Student: The target is an AlpA family transcriptional regulator from Gammaproteobacteria.

Target sequence: MQLIKLPEVLKMVPVGKTTWYGLINSKQAPAPIQLGARSVAWDKADIEAWILKRKAANDSDLEASKN

Starting antibody Fv, numbered sequentially along each chain: VH: QVQLPESGPRLVKPSETLSLTCSVSGESITSQLYFYTWIRQHPGKGLEWIGNINKLGTANYSPSLKTRLTISIDTSKNQFYLRLNSATAADTAVYYCARFPPTNDVDEDDDEEPVVWGQGTTVTVSS VL: DIVMTQSPLSLPVTPGEPASISCRSSQSLVDSDGDNRLDWYLQKPGQSPQLLIYLASERDSGVPDRFSGSGSGTYFTLKISRVEAEDVGVYYCMQSYSPTATFGQGTKVEIK

Backbone model:
């Protein structure tokens, strides 16, 4: 398991910090793991799985619209 | 500017619940993933970390207080709360709320957010 | 629980002279990124605490450069190169390595 911090998350998912935390607020993105009293991180695999899930949803919507 | 005034009863009877509110002004409590924190200071003594909560409701509690302690957050009111059950005279202290930004969560150019403290409120637990 | 132990607990100083405060932790504060999760705070008389140093050695914005932090692992030092009258108060180290932070006992700095 590899933990990554926000700068690396935002390189993988190129949105702003406010947008990312908004997605987390609405449960549309993976919640962080708390490491310390002033630090959080994400499981890299959870970020990758989330990206693939969104890609699959977009591909499904595109295929439906072609019909 | 961001301010964190504490409020609540200044006198609590033994065995009752000590309840405090921290009101966050000047910024939304949900703007970032801050650590909203309670810290207390007994008369003539040092600082004691009590616990924290983030905007998602994830809380951490000092092990010495955990069995009596609840910290909660209401993002719609821009407030977070301390409840300490079964109060005793040993809970007499000045109570501070504070907002800690995450460290190293952005590049160097964006990581100069301040730590903000409330002014403190004195709570006395006495019969 | 991570225990933080400060020394000395009382530090009378002469203005213009250096001061040094140490802080020991019961376990290493080095996180997976190699950062030392240790802060220093000052509480001036009658005031709320204020951050001086974070990540063991980084000065907070607006903190004078006469304050410096050093150390790694389990042993940390705060130094004031030339103490001024406004530097009196109680200094605390705090670990943030654990999800449950802890403070040291405090070091009272006062003019003798």

All structures and changes in binding here are predictions, not measurements.

What happens in the first trial, H:F35→L with L:Y54→P?

Tutor: That variant is expected to be a much weaker binder. H:F35, in CDR-H1, lies against target Q34, A37, R38, S39 and V40, while framework residue L:Y54 only grazes target R38. The variant cannot be placed reliably, so its contacts are unknown. Leucine may cover too little of that surface, or proline may distort the framework.

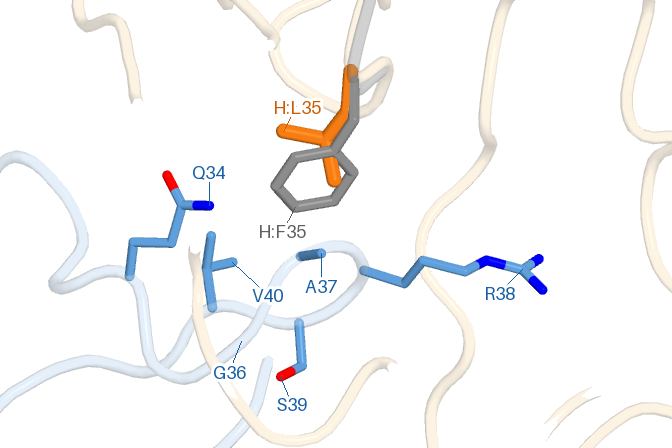
H:F35→L laid onto the earlier pose near target Q34 and G36 to V40, with the old side chain gray, the new orange and the target blue. Each close-up shows one of several predicted models, with close polar atoms joined by dashes; a bond that most other predictions lack is treated as absent in the text.

Student: What about H:N54→D with L:Y97→F?

Tutor: This is expected to be a stronger binder, and becomes the best design so far. The contacts don't explain why. Position H:54, in CDR-H2, has no stable contact with either residue, and L:97, in CDR-L3, just brushes target L35 and G36 with or without its hydroxyl.

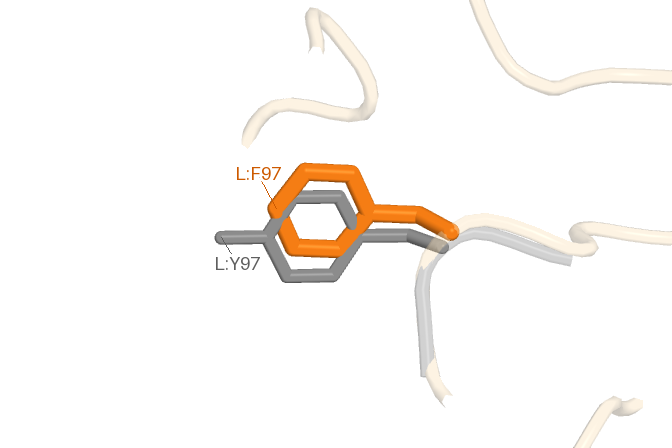
L:Y97→F, with no target residue near enough to draw.

Student: Building on that, H:F35→D with L:D33→W?

Tutor: Expect a much weaker binder. Aspartate trades the broad contact of H:F35 for a hydrogen bond to the backbone of target R38. In CDR-L1, tryptophan reaches target L3, K5, L35 and A41 but gives up the salt bridge from L:D33 to K5. The new contacts apparently cannot replace the ring and the charge pair.

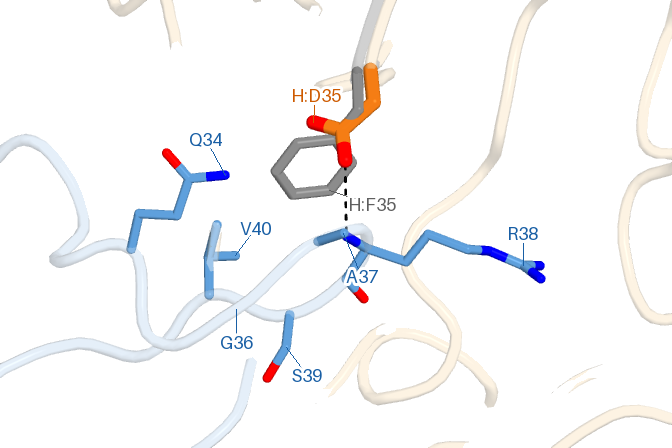
H:F35→D beside target Q34 and G36 to V40.

Student: And H:F35→E with H:V115→A?

Tutor: A much weaker binder is expected, with no dependable pose. H:V115, in CDR-H3, had only marginal contact with target R38. Leucine, aspartate and glutamate at H:35 all accompany large losses, which suggests the aromatic ring matters, although each comes with another substitution.

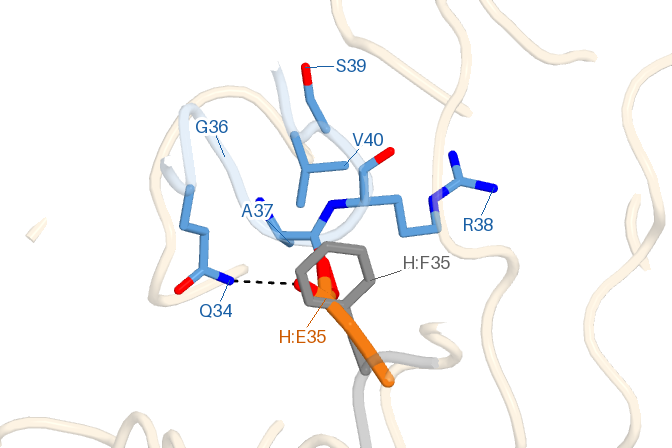
H:F35→E with target Q34 and G36 to V40.

Student: How does L:R37→W with L:A101→V fare?

Tutor: It is expected to bind much more weakly. L:R37, in CDR-L1, puts a positive charge near target K5. Tryptophan removes that charge and rests against target R38 and S39, while H:F35 loses S39, so its bulk may disturb that loop. L:101, in CDR-L3, stays at the fringe of target A37.

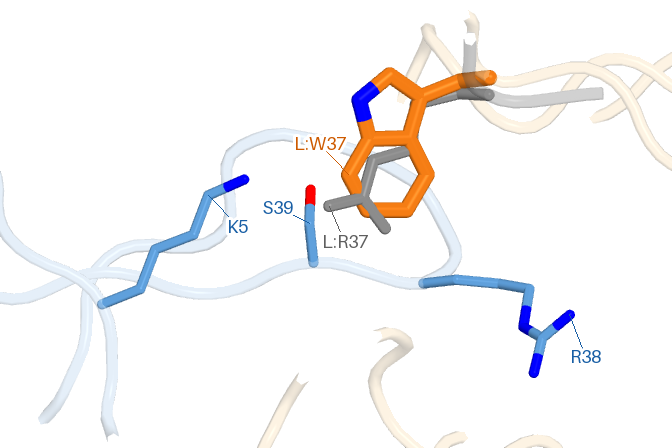
L:R37→W near target K5, R38 and S39.

Student: What do L:D39→I and L:S96→P do together?

Tutor: They give what is expected to be a much weaker binder, and no trustworthy pose. Isoleucine cannot keep the salt bridge from L:D39 to target R38. L:S96, in CDR-L3, shares a backbone hydrogen bond with target A37, and proline could bend the loop out of reach. Either might account for the loss.

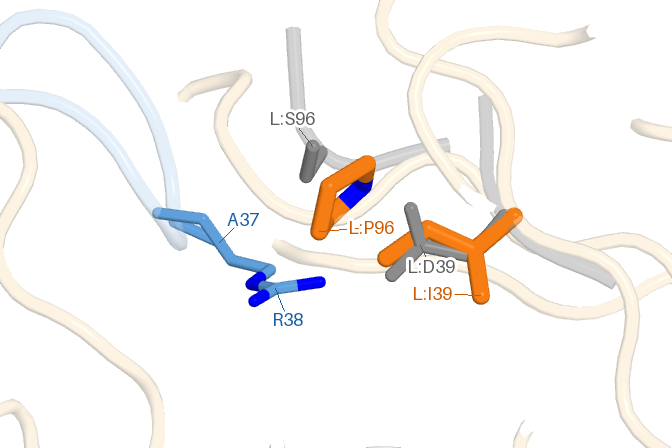
L:S96→P and L:D39→I laid onto the earlier pose beside target A37 and R38.

Student: Next is H:L56→Y with H:P102→D.

Tutor: The expectation is a much weaker binder. In CDR-H2, tyrosine keeps leucine's contact with target I24 and adds P32. In CDR-H3, aspartate bonds to the backbone of target V40, where proline only skimmed R38. But H:P101 loses its backbone hydrogen bond to R38, and H:K55 its bond to the backbone of target Y21. Perhaps the loops shift at a cost the new contacts cannot repay.

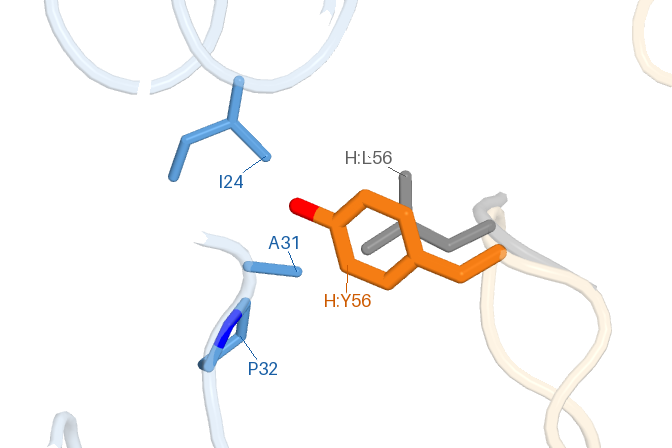
H:L56→Y near target I24, A31 and P32.

Student: And H:Q32→H with H:L33→K, both in CDR-H1?

Tutor: This pair is expected to make a much weaker binder. H:Q32 hydrogen-bonds to target K17 and touches Y21, whereas histidine sits over at I24 and N25. Lysine keeps the contact of H:L33 with target Y21 but loses V40. A charge probably suits that hydrophobic patch poorly, though the displacement of H:32 could matter too.

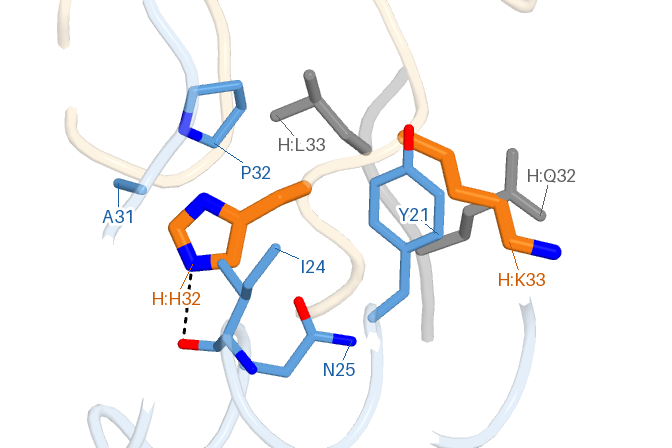
H:Q32→H and H:L33→K, with the old binder laid onto the new pose, near target Y21, I24, N25, A31 and P32.

Student: What about L:S96→L with L:S98→A?

Tutor: A weaker binder is expected. Both CDR-L3 positions keep their backbone hydrogen bonds to target A37, and leucine touches A37 and R38 as serine did. The contacts offer no clear cause, though small polar side chains may suit this loop better.

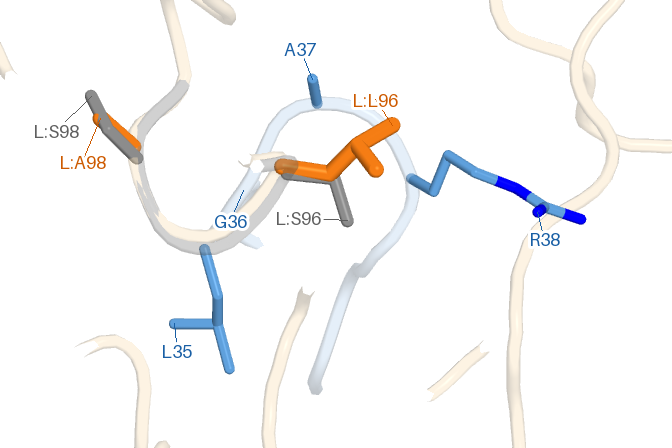
L:S96→L and L:S98→A alongside target L35 to R38.

Student: Then H:Q32→L with L:R37→Q?

Tutor: This one is expected to be a stronger binder, and is now the best design so far. Leucine gives up the hydrogen bond to target K17 but nestles against K17, T18 and Y21, whose carbon surfaces plausibly suit it. Glutamine removes the positive charge near target K5 without tryptophan's bulk, lightly touching K5 and S39. Either substitution, or both, could supply the gain.

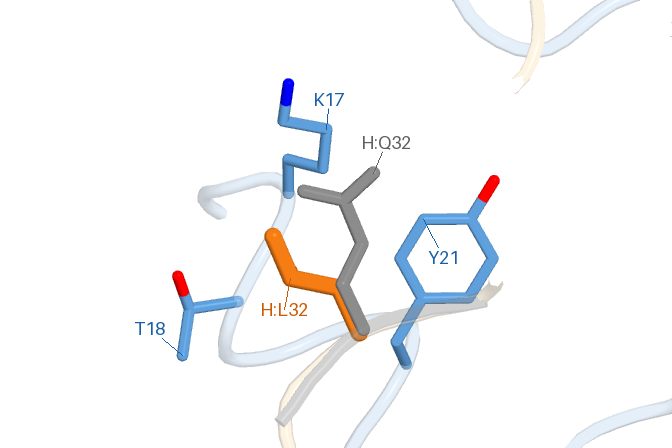
H:Q32→L against target K17, T18 and Y21.

Student: From there, H:F100→Q with L:D39→E?

Tutor: That is expected to be a weaker binder. Glutamine still touches target R38 from CDR-H3, and glutamate keeps the salt bridge to it, but L:S96 loses side contact with target A37. Arginine may prefer an aromatic neighbour, or the longer acid may fit less well.

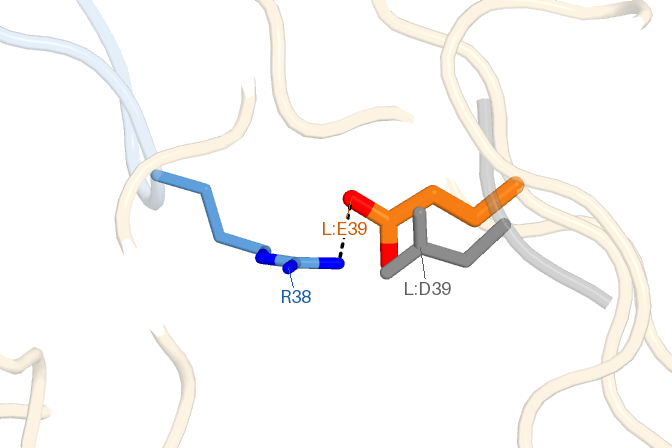
L:D39→E beside target R38.

Student: How about H:N52→K with L:D31→G?

Tutor: Expect a weaker binder. In CDR-H2, lysine hydrogen-bonds to target Q34 and contacts A37, both of which asparagine hardly reached, but H:F35 loses Q34. In CDR-L1, glycine removes the salt bridge from L:D31 to target K5. Losing that charge pair and crowding H:F35 are both plausible costs.

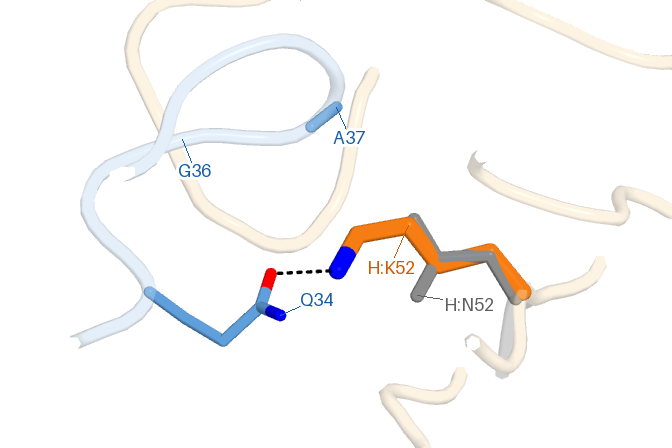
H:N52→K near target Q34, G36 and A37.

Student: What comes of H:D54→Q with L:P99→K?

Tutor: Again, a weaker binder is expected. Glutamine only skims target Q34 and V40. In CDR-L3, lysine leans on Q34, where proline lay lightly along target Q34 to A37. Meanwhile H:K55 loses its bond to the backbone of target Y21, and H:L56 loses P32. Proline may help shape its loop, and both substitutions make the binder more positive, which may be unwelcome against this basic surface.

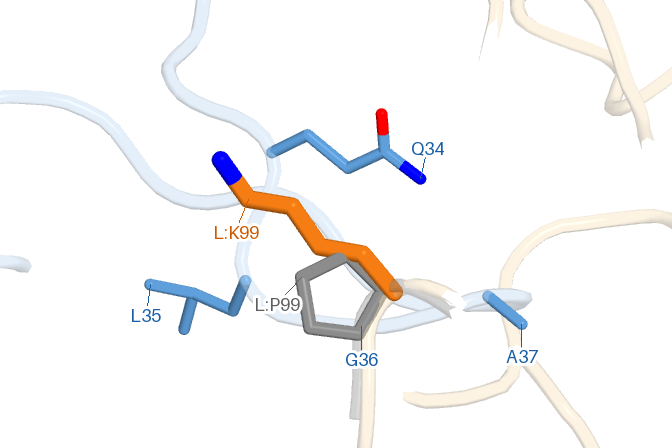
L:P99→K next to target Q34 to A37.

Student: And H:P101→A with L:S96→T?

Tutor: The result is expected to be a weaker binder. The backbone hydrogen bonds from H:101 to target R38 and from L:96 to target A37 survive. H:E112 gains a salt bridge to target K17, but H:F35 loses S39 and H:L56 loses P32. A looser CDR-H3 or threonine's extra methyl might subtly alter the fit.

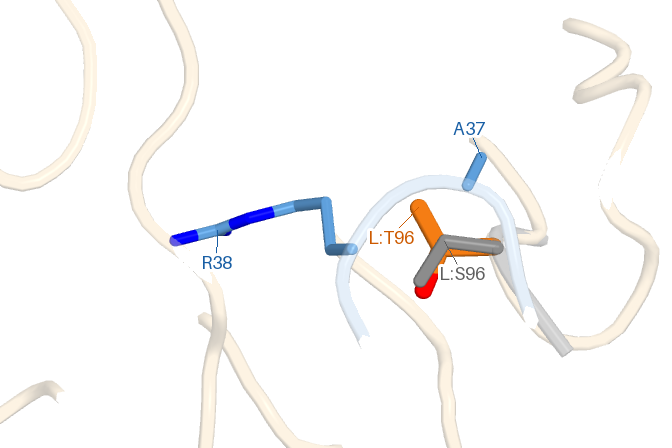
L:S96→T beside target A37 and R38.

Student: What about H:N104→G with L:S96→R?

Tutor: It is expected to be a much weaker binder, and its pose is unresolved. Glycine removes a CDR-H3 side chain that touches target K5, while arginine puts bulk and positive charge beside target R38. Proline, leucine, threonine and arginine at L:96 all appear in losing variants, hinting at little room there, though none is tried alone.

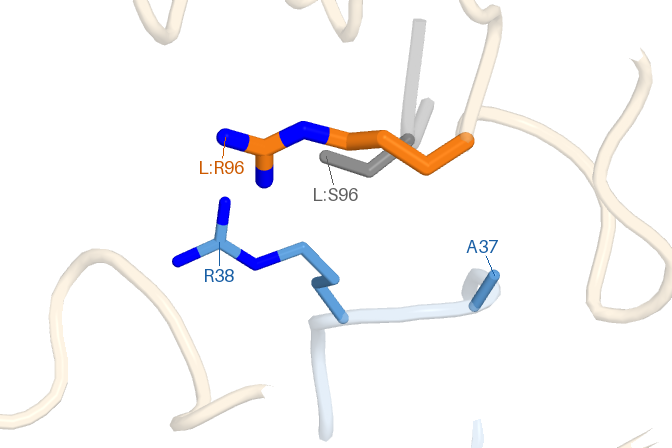
L:S96→R near target A37 and R38.

Student: How do L:F97→Y and L:A101→G turn out?

Tutor: Expected binding is about the same, so neither is kept. L:97 still just brushes target L35 and G36, and L:101 target A37. Restoring tyrosine without a loss hints that H:N54→D mattered more in the second trial, but the accompanying glycine leaves that uncertain.

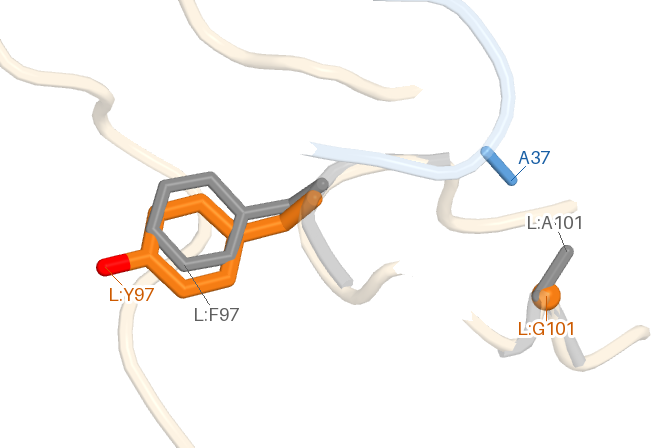
L:F97→Y and L:A101→G near target A37.

Student: And H:L33→F with H:N104→S?

Tutor: This is expected to be a stronger binder, and both substitutions are kept. Phenylalanine holds leucine's contacts with target Y21 and V40 and adds P32, which H:L56 lets go. Serine touches target K5 as asparagine did. H:D54 now hydrogen-bonds to target Q34, H:P102 meets V40, and H:E113 lies closer against K17. The ring probably fills the hydrophobic patch better, though serine may contribute.

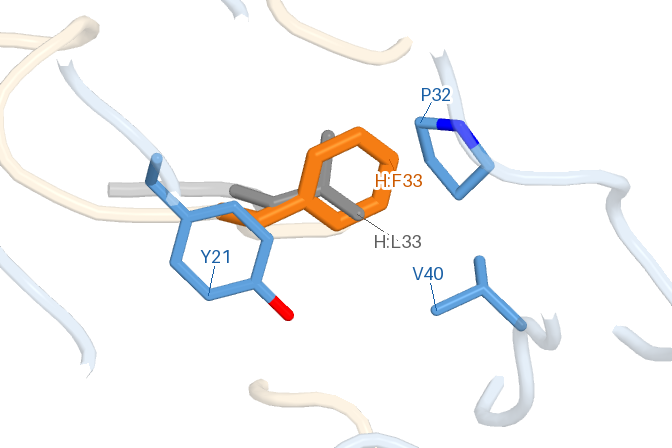
H:L33→F against target Y21, P32 and V40.

Student: Which design is best overall?

Tutor: That last one, expected to be a much stronger binder than the start. It carries H:Q32→L, H:L33→F, H:N54→D, H:N104→S, L:R37→Q and L:Y97→F.

Final sequence: VH: QVQLPESGPRLVKPSETLSLTCSVSGESITSLFYFYTWIRQHPGKGLEWIGNIDKLGTANYSPSLKTRLTISIDTSKNQFYLRLNSATAADTAVYYCARFPPTSDVDEDDDEEPVVWGQGTTVTVSS VL: DIVMTQSPLSLPVTPGEPASISCRSSQSLVDSDGDNQLDWYLQKPGQSPQLLIYLASERDSGVPDRFSGSGSGTYFTLKISRVEAEDVGVYYCMQSFSPTATFGQGTKVEIK

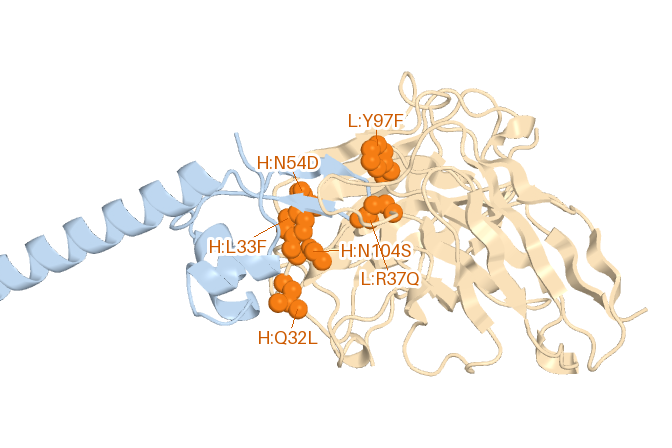
The final complex, with the target pale blue, the binder pale orange and the changed side chains as orange spheres.

Student: So what does this target want from a binder?

Tutor: The predictions favor a hydrophobic CDR-H1: leucine at H:32 against target K17, T18 and Y21, phenylalanine at H:33 over Y21, P32 and V40, and phenylalanine at H:35 along Q34 and A37 to V40.

They also favor acids facing the target's basic residues: L:D31 and L:D33 at K5, L:D39 at R38, and H:E113 at K17, with neutral glutamine at L:37. The target's A37 and R38 are held by backbone hydrogen bonds from L:S96, L:S98, H:P101 and H:T103, with H:F100 alongside. Keeping those serines and the prolines at H:101, H:102 and L:99 looks safest.

Since substitutions come in pairs, individual credit is uncertain. Still, the predictions argue against replacing H:F35, putting a charge at H:33, removing the acids, or adding bulk at L:37 or L:96, and extra contacts alone often fail to improve the predicted binding.